The antibody Fv covered a largely helical surface, with its adjoining loops, on the transcription regulator TrmB N-terminal domain-containing protein from Halalkalicoccus. Hydrophobic side chains shared this patch with serines, threonines and charged residues. All structures and binding effects described here were computed, not measured.

Target sequence: MNSQQPIANQSEATVEPVPPSLDSSTSKLVYVYLSSSESATIDELHAALDVEKLTLYPILNTLMTANLVTQSEGRYSCQNHSICEMGS

Starting Fv: VH: QVQLLESGGGLVQPGGSLRLSCAASGFTFDLNFTSWVRQAPGKGLEWVSGIYSINGNTYYADSVKGRFTISRDNSKNTLYLQMNSLRAEDTAVYYCARHDFSFDSDSYSYYWGQGTLVTVSS VL: QSVLTQPPSASGTPGQRVTISCSGSSSNIGSDYVSWYQQLPGTAPKLLIYKNNNRPSGVPDRFSGSKSGTSASLAISGLQSEDEADYYCSAEGDSEPQEVFGGGTKLTVL

This is the structural model for those sequences.
Amino acid sequence: MNSQQPIANQSEATVEPVPPSLDSSTSKLVYVYLSSSESATIDELHAALDVEKLTLYPILNTLMTANLVTQSEGRYSCQNHSICEMGS
Amino acid sequence: QVQLLESGGGLVQPGGSLRLSCAASGFTFDLNFTSWVRQAPGKGLEWVSGIYSINGNTYYADSVKGRFTISRDNSKNTLYLQMNSLRAEDTAVYYCARHDFSFDSDSYSYYWGQGTLVTVSS
Amino acid sequence: QSVLTQPPSASGTPGQRVTISCSGSSSNIGSDYVSWYQQLPGTAPKLLIYKNNNRPSGVPDRFSGSKSGTSASLAISGLQSEDEADYYCSAEGDSEPQEVFGGGTKLTVL
């Protein structure tokens, strides 16, 4: 069957562990892309970042739970109160 | 080393209920999307339901919404499918299928159990 | 319906190259990766191709995948008798994490 390389454990030594969906290179790419764009659908994020949609959904959900991203009619955008410029 | 083992299939009358289990063992990777996929006799594959490990979000095919409920028991490493209001067209082998993913690597793995047969017949 | 379309059957003789097509739409194949599964008689499906053209460990390099627009193709070169199986393509839909399968292709090795 499929062989699997273990994912290296990443930890912050002085703080509580950050969820992988927020502290990963992929989650940073998603956030940066949305910061520079007015908005994006999951299809546009998939095409632009070459990231599987199955992986994108939990990243986007975590960003929304953290009030960094909002969604309207299938489009995701930065939810900026002071850090990220919202284009919606 | 990794294994998915379905159980709980059997013969049930239309309108009845059944709960399927999928026990996971040997997995060290905790980010996954795990699904139930069914195959009616002599027919193709049909996705039924799925759940994310990280947040517990659930999703259902239209054909089973309101009748089936997917859930997990993390303490037992077990996935469940509660099937209510069963119909003849729900007759199928039900597979547990697990997609492990990573936010930082291009590794990919996708695992299937061997299935459990559900027969809905009067 | 938005079901992926495959030919119901295909055949070849040992050593030949066979291709199996998979047709979808902009809402599935056009906007997501394509996977292929092999199902031997009486067994569970097994992943054969992921992310359009990648093989998991243990899958021979005579299996290859491709995608163009809203269509995908599985190619099997050097056909062997053990390749006799059902083959399914799949993709995710564009609104929720759910998988859409093709109807399957029964490959007969003559």
């Amino acid at each position: 069957m499929n062989s699997q390389q273990p994912i290296a454990n990443q930890s912050e030594a002085t703080v509580e562990p950050v969820p992988p969906s927020l502290d990963s290179s992929t989650s940073k790419l998603v956030y940066v892309y949305l910061s520079s764009s007015e908005s994006a659908t999951i299809d546009e994020l998939h095409a632009a970042l070459d990231v599987e949609k199955l992986t994108l959904y939990p990243i986007l959900n975590t960003l929304m739970t953290a009030n960094l991203v909002t969604q309207s009619e299938g489009r995701y955008s930065c939810q900026n109160h002071s850090i990220c410029e919202m284009g919606s | 080393q990794v294994q998915l083992l379905e159980s709980g299939g059997g013969l049930v009358q239309p309108g009845g209920s059944l709960r399927l289990s999928c026990a996971a063992s040997g997995f060290t990777f905790d980010l996954n999307f795990t699904s139930w996929v069914r195959q009616a006799p002599g027919k193709g594959l049909e996705w039924v339901s799925g759940i994310y490990s990280i947040n517990g979000n659930t999703y259902y095919a239209d054909s089973v919404k309101g009748r089936f409920t997917i859930s997990r028991d993390n303490s037992k490493n077990t996935l469940y499918l509660q099937m209510n209001s069963l119909r003849a067209e729900d007759t199928a082998v039900y597979y547990c299928a697990r997609h492990d993913f990573s936010f930082d690597s291009d590794s990919y793995s996708y695992y299937w159990g061997q299935g459990t047969l559900v027969t809905v017949s009067s | 319906q938005s079901v992926l379309t495959q030919p119901p059957s295909a055949s070849g003789t040992p050593g030949q190259r066979v291709t199996i097509s998979c047709s979808g739409s902009s809402s599935n194949i056009g906007s997501d990766y394509v996977s292929w599964y092999q199902q031997l008689p009486g067994t569970a499906p097994k992943l054969l191709i992921y992310k359009n053209n990648n093989r998991p460990s243990g899958v021979p390099d005579r299996f290859s995948g491709s995608k163009s627009g809203t269509s995908a193709s599985l190619a099997i070169s050097g056909l062997q008798s053990e390749d006799e199986a059902d083959y399914y393509c799949s993709a995710e839909g564009d609104s929720e994490p759910q998988e859409v399968f093709g109807g399957g292709t029964k490959l007969t090795v003559l």

Numbering ran sequentially along each chain, and antibody residues are marked VH or VL. At the outset, VH lay against target Leu54, Pro58 and the stretch around Ser24, while VL met target Asp50, Lys53 and Tyr57.

## Variant 1: VH Ser102

Predicted binding was severely impaired by changing VH serine 102 to asparagine. The serine, in CDR-H3, had only grazed target Thr55, yet the variant could not be placed reliably on the target. So slight a contact did not explain the loss. The starting design remained the parent sequence.

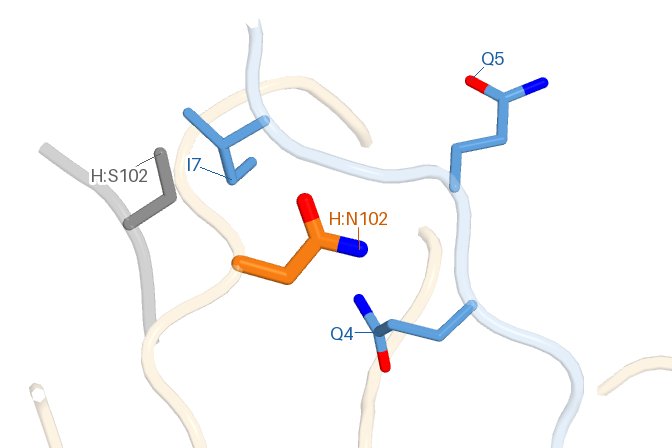
VH serine 102 (gray) to asparagine (orange), overlaid on the earlier pose, with target Gln4, Gln5 and Ile7 (blue). Dashes in these pictures mark polar contacts in a single prediction; the text goes by what most predictions agree on, which may be fewer bonds.

## Variant 2: VL Glu92

With VL glutamate 92 changed to aspartate, the variant was predicted to bind more strongly than the parent sequence. Glutamate had rested against target Leu54, whereas aspartate only brushed Leu54 and Lys53. The shorter side chain may have drawn a negative charge away from the hydrophobic leucine. The change was kept.

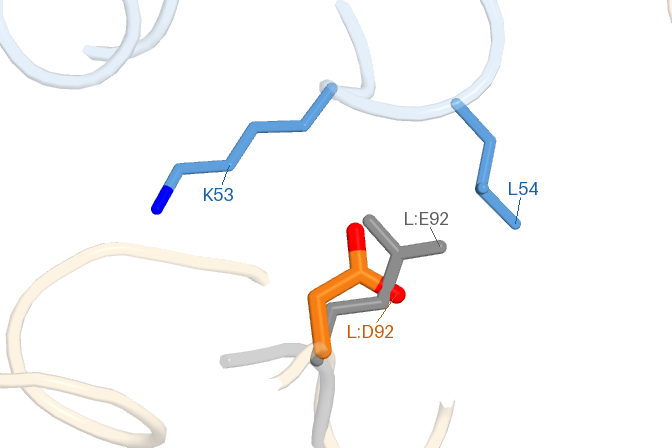
VL glutamate 92 to aspartate, with target Lys53 and Leu54.

## Variant 3: VH Phe103

Modelled engagement remained about steady when VH phenylalanine 103 was changed to tyrosine. Both rings lay against target Ser21, Thr55, Pro58 and Ile59, and the backbone stayed hydrogen-bonded to target Thr26. Tyrosine also reached target Ser24, but its hydroxyl brought no evident advantage. Phenylalanine was retained.

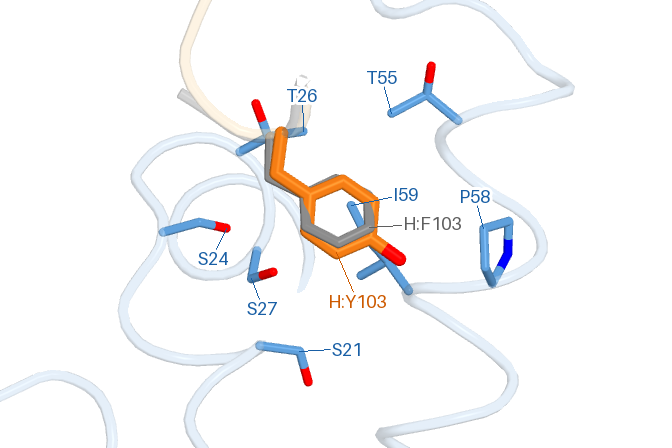
VH phenylalanine 103 to tyrosine, with target Ser21, Ser24, Thr26, Thr55, Pro58 and Ile59.

## Variant 4: VL Glu96

Predicted binding was preserved on changing VL glutamate 96 to histidine. Glutamate had hydrogen-bonded to target Tyr57 through its backbone. Histidine only skimmed that tyrosine, and VL Ser95 lost its bond to it too. A new hydrogen bond from VL Ser31 to target Asp43 may have compensated. The change was not adopted.

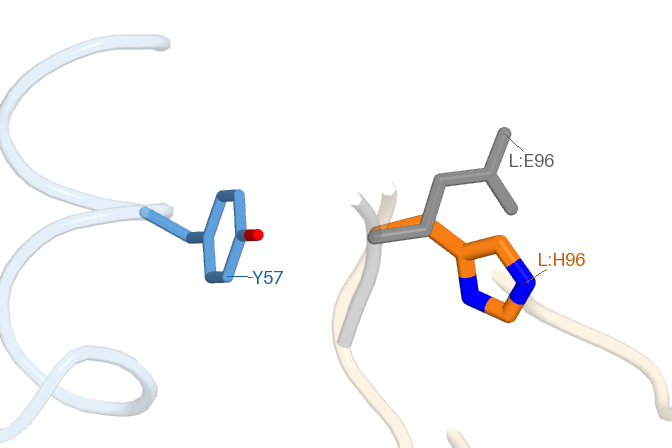
VL glutamate 96 to histidine, with target Tyr57.

## Variant 5: VH Asp104

Changing VH aspartate 104 to glutamate gave a variant expected to bind far less strongly than the parent sequence. Aspartate had sat against target Ser24 and hydrogen-bonded to the backbone of target Ser25. With glutamate, no dependable binding arrangement emerged. Since the charge was the same, the extra length probably did not fit. Aspartate stayed.

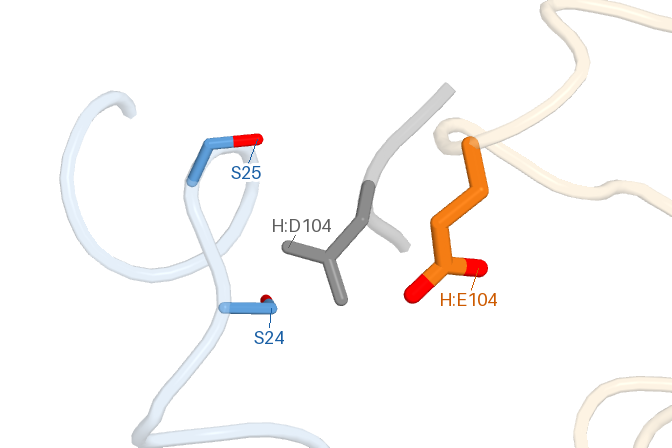
VH aspartate 104 to glutamate, overlaid on the earlier pose, with target Ser24 and Ser25.

## Variant 6: VH Tyr108

Computed engagement intensified when VH tyrosine 108 was changed to serine. The ring had pressed against target Glu52, whereas serine formed a hydrogen bond with it. VH Tyr110 also gained a bond to that glutamate, and VL Ser31 gained one to target Asp43. The Glu52 carboxylate was plausibly better served by hydroxyl donors than by aromatic bulk. The change joined VL Asp92 in the parent sequence.

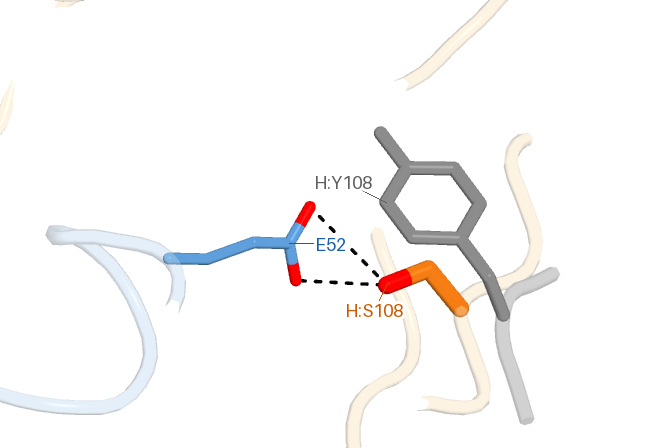
VH tyrosine 108 to serine, with target Glu52.

## Variant 7: VH His99

Binding was predicted to be preserved after changing VH histidine 99 to phenylalanine. Histidine had hydrogen-bonded to target Glu52 and leaned on target Leu54. Phenylalanine touched both but could not make that bond. Target Glu52 also lost its bond to VH Tyr110 while gaining a salt bridge with VL Lys51, perhaps an even exchange. Histidine was retained.

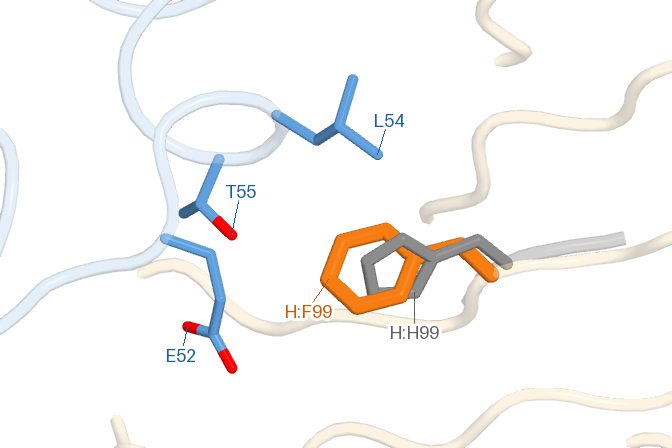
VH histidine 99 to phenylalanine, with target Glu52, Leu54 and Thr55.

## Variant 8: VL Asp32

The change of VL aspartate 32 to serine gave stronger predicted binding than the parent sequence. Aspartate, in CDR-H3's neighbouring light-chain loop CDR-L1, had lain against target Lys53, while serine made only glancing contact with target His46 and Lys53. Target Asp43 lost its hydrogen bond to VL Ser31 but was no longer close to the like-charged VL Asp94. Less crowding or repulsion may have outweighed the lost contacts. The change was carried forward.

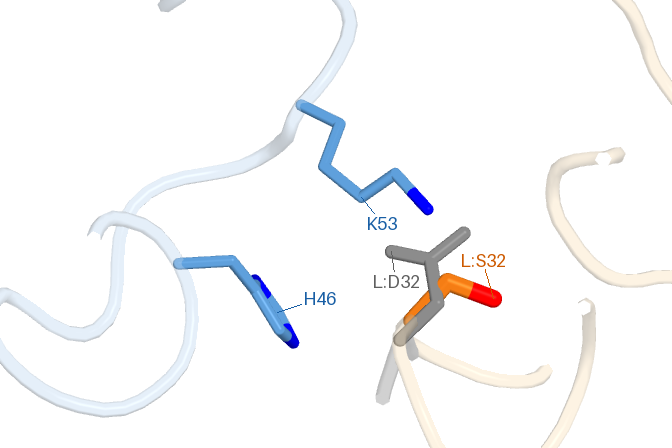
VL aspartate 32 to serine, with target His46 and Lys53.

## Variant 9: VH Phe103

Modelled engagement faded when VH phenylalanine 103 was changed to valine. Valine kept the backbone bonding to target Thr26 and still met target Ser24 and Ile59, but no longer covered Thr55 or Pro58. VH Asp104 also lost contacts with target Ser24 and Ser25. A short hydrophobic side chain apparently could not span this surface, and the change was dropped.

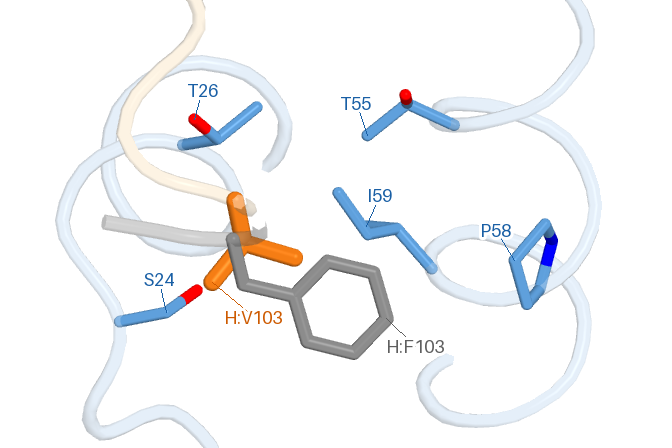
VH phenylalanine 103 to valine, with target Ser24, Thr26, Thr55, Pro58 and Ile59.

## Variant 10: VL Glu96

Predicted binding was maintained on changing VL glutamate 96 to glutamine. Both residues hydrogen-bonded to target Tyr57 through the backbone, suggesting that side-chain charge mattered little. VL Ser95 lost its bond to that tyrosine, and VL Asp92 settled against target Lys53. The parent sequence was unchanged.

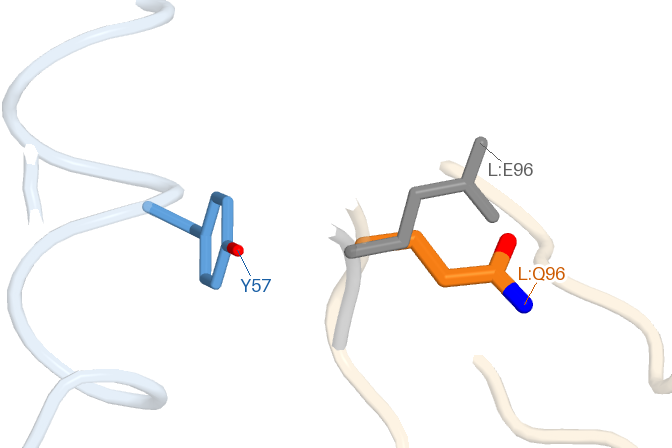
VL glutamate 96 to glutamine, with target Tyr57.

## Variant 11: VL Ser32

With VL serine 32 changed to asparagine, the variant was computed to bind less strongly than the parent sequence. Asparagine turned serine's faint contact with target Lys53 into close packing and a hydrogen bond, so the contacts alone did not explain the decline. Serine had now outperformed both aspartate and asparagine, suggesting a preference for small size, and it was kept.

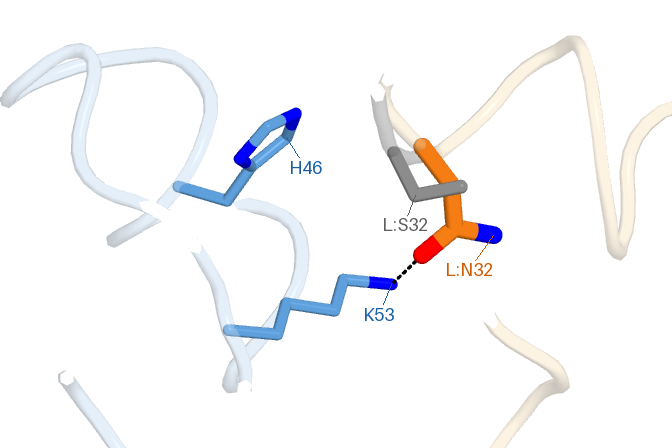
VL serine 32 to asparagine, with target His46 and Lys53.

## Variant 12: VH His99

Predicted engagement weakened when VH histidine 99 was changed to asparagine. Asparagine scarcely reached target Glu52 and Leu54, giving up histidine's hydrogen bond and packing. Target Glu52 also lost contact with VH Tyr110 and VL Lys51. Because phenylalanine had been tolerated without the hydrogen bond, the missing ring seemed the likelier cause. The change was rejected.

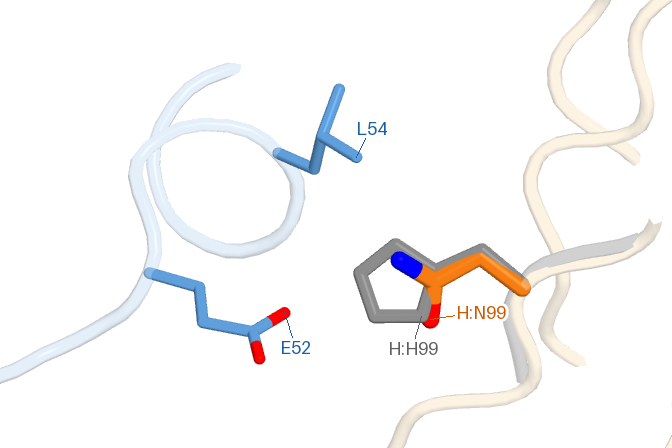
VH histidine 99 to asparagine, with target Glu52 and Leu54.

## Variant 13: VH His99

Computed binding was preserved on changing VH histidine 99 to tyrosine. The new ring lay against target Glu52 and Leu54 and hydrogen-bonded to target Thr55 instead of Glu52. That glutamate lost contacts with VH Ser108 and VL Lys51 and lay near the like-charged VL Asp92, possibly offsetting any gain. A ring again appeared sufficient, but histidine stayed.

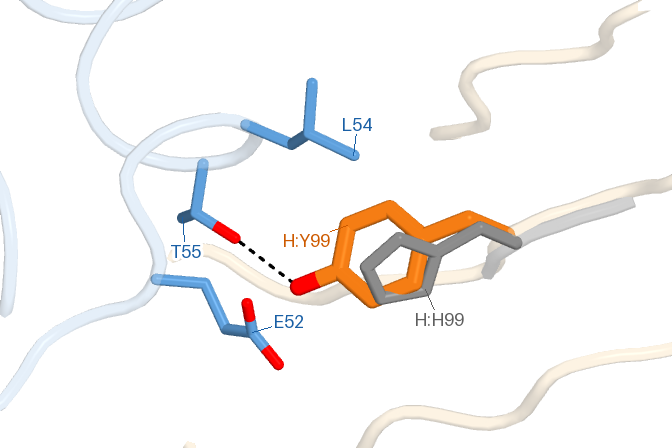
VH histidine 99 to tyrosine, with target Glu52, Leu54 and Thr55.

## Variant 14: VL Pro97

Changing VL proline 97 to tyrosine gave a variant predicted to bind more weakly than the parent sequence. Either residue rested on target Tyr57, but VL Ser95 and Glu96 lost their backbone hydrogen bonds to it, as did VH Asp104 to target Ser25. Proline's rigidity may have held CDR-L3 in a shape suited to bonding. Proline was retained.

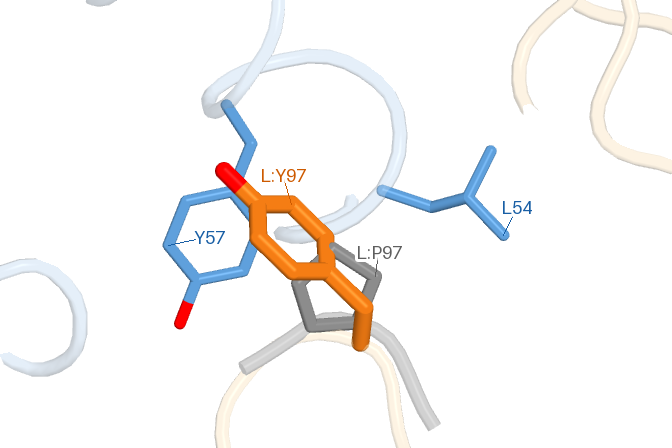
VL proline 97 to tyrosine, with target Leu54 and Tyr57.

## Variant 15: VH Phe101

Modelled engagement declined when VH phenylalanine 101 was changed to serine. The ring had covered target Thr55 and Pro58, whereas serine offered a hydrogen bond to Thr55. VH Leu31 gained contact with that threonine, and VH Asp104 lost its backbone bond to target Ser25. The new contacts apparently could not replace aromatic packing on the proline, and the change was discarded.

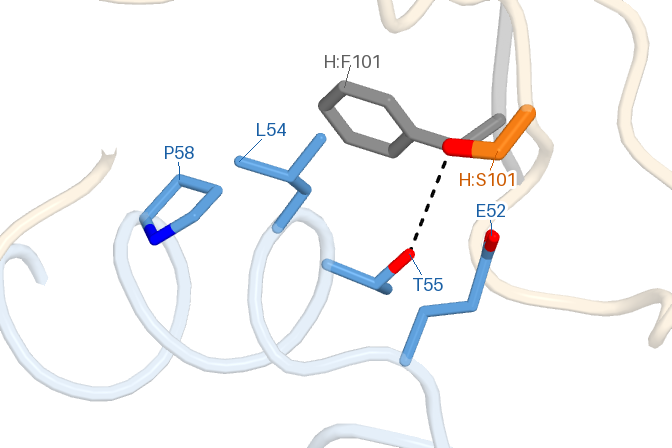
VH phenylalanine 101 to serine, with target Glu52, Leu54, Thr55 and Pro58.

## Final sequence and target preferences

Variant 8 was the best design, with predicted binding far stronger than at the start. It combined VL glutamate 92 to aspartate, VH tyrosine 108 to serine and VL aspartate 32 to serine, and its interface was modelled with confidence.

Final Fv: VH: QVQLLESGGGLVQPGGSLRLSCAASGFTFDLNFTSWVRQAPGKGLEWVSGIYSINGNTYYADSVKGRFTISRDNSKNTLYLQMNSLRAEDTAVYYCARHDFSFDSDSSSYYWGQGTLVTVSS VL: QSVLTQPPSASGTPGQRVTISCSGSSSNIGSSYVSWYQQLPGTAPKLLIYKNNNRPSGVPDRFSGSKSGTSASLAISGLQSEDEADYYCSADGDSEPQEVFGGGTKLTVL

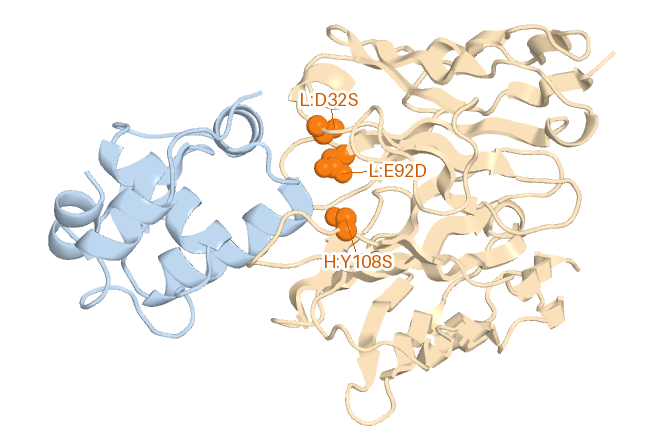
The final complex, with the target pale blue, the Fv pale orange and side chains differing from the start as orange spheres.

The predictions favored aromatic cover over target Leu54, Thr55, Pro58 and Ile59: phenylalanine at VH 101, phenylalanine or tyrosine at VH 103, and histidine, phenylalanine or tyrosine at VH 99. VH Phe33 and Tyr52 and VL Ser31 and Tyr33 also carried the interface but were never varied.

Around target Glu52, Lys53 and Leu54, the predictions also favored short polar side chains: serine at VH 108 and VL 32, and aspartate at VL 92. Target Tyr57 was best met by VL Pro97, while VL 96 tolerated different side chains. The changes to avoid were removing the rings at VH 99, 101 or 103, lengthening VH Asp104, replacing VL Pro97 with tyrosine, and placing asparagine at VH 102 or VL 32.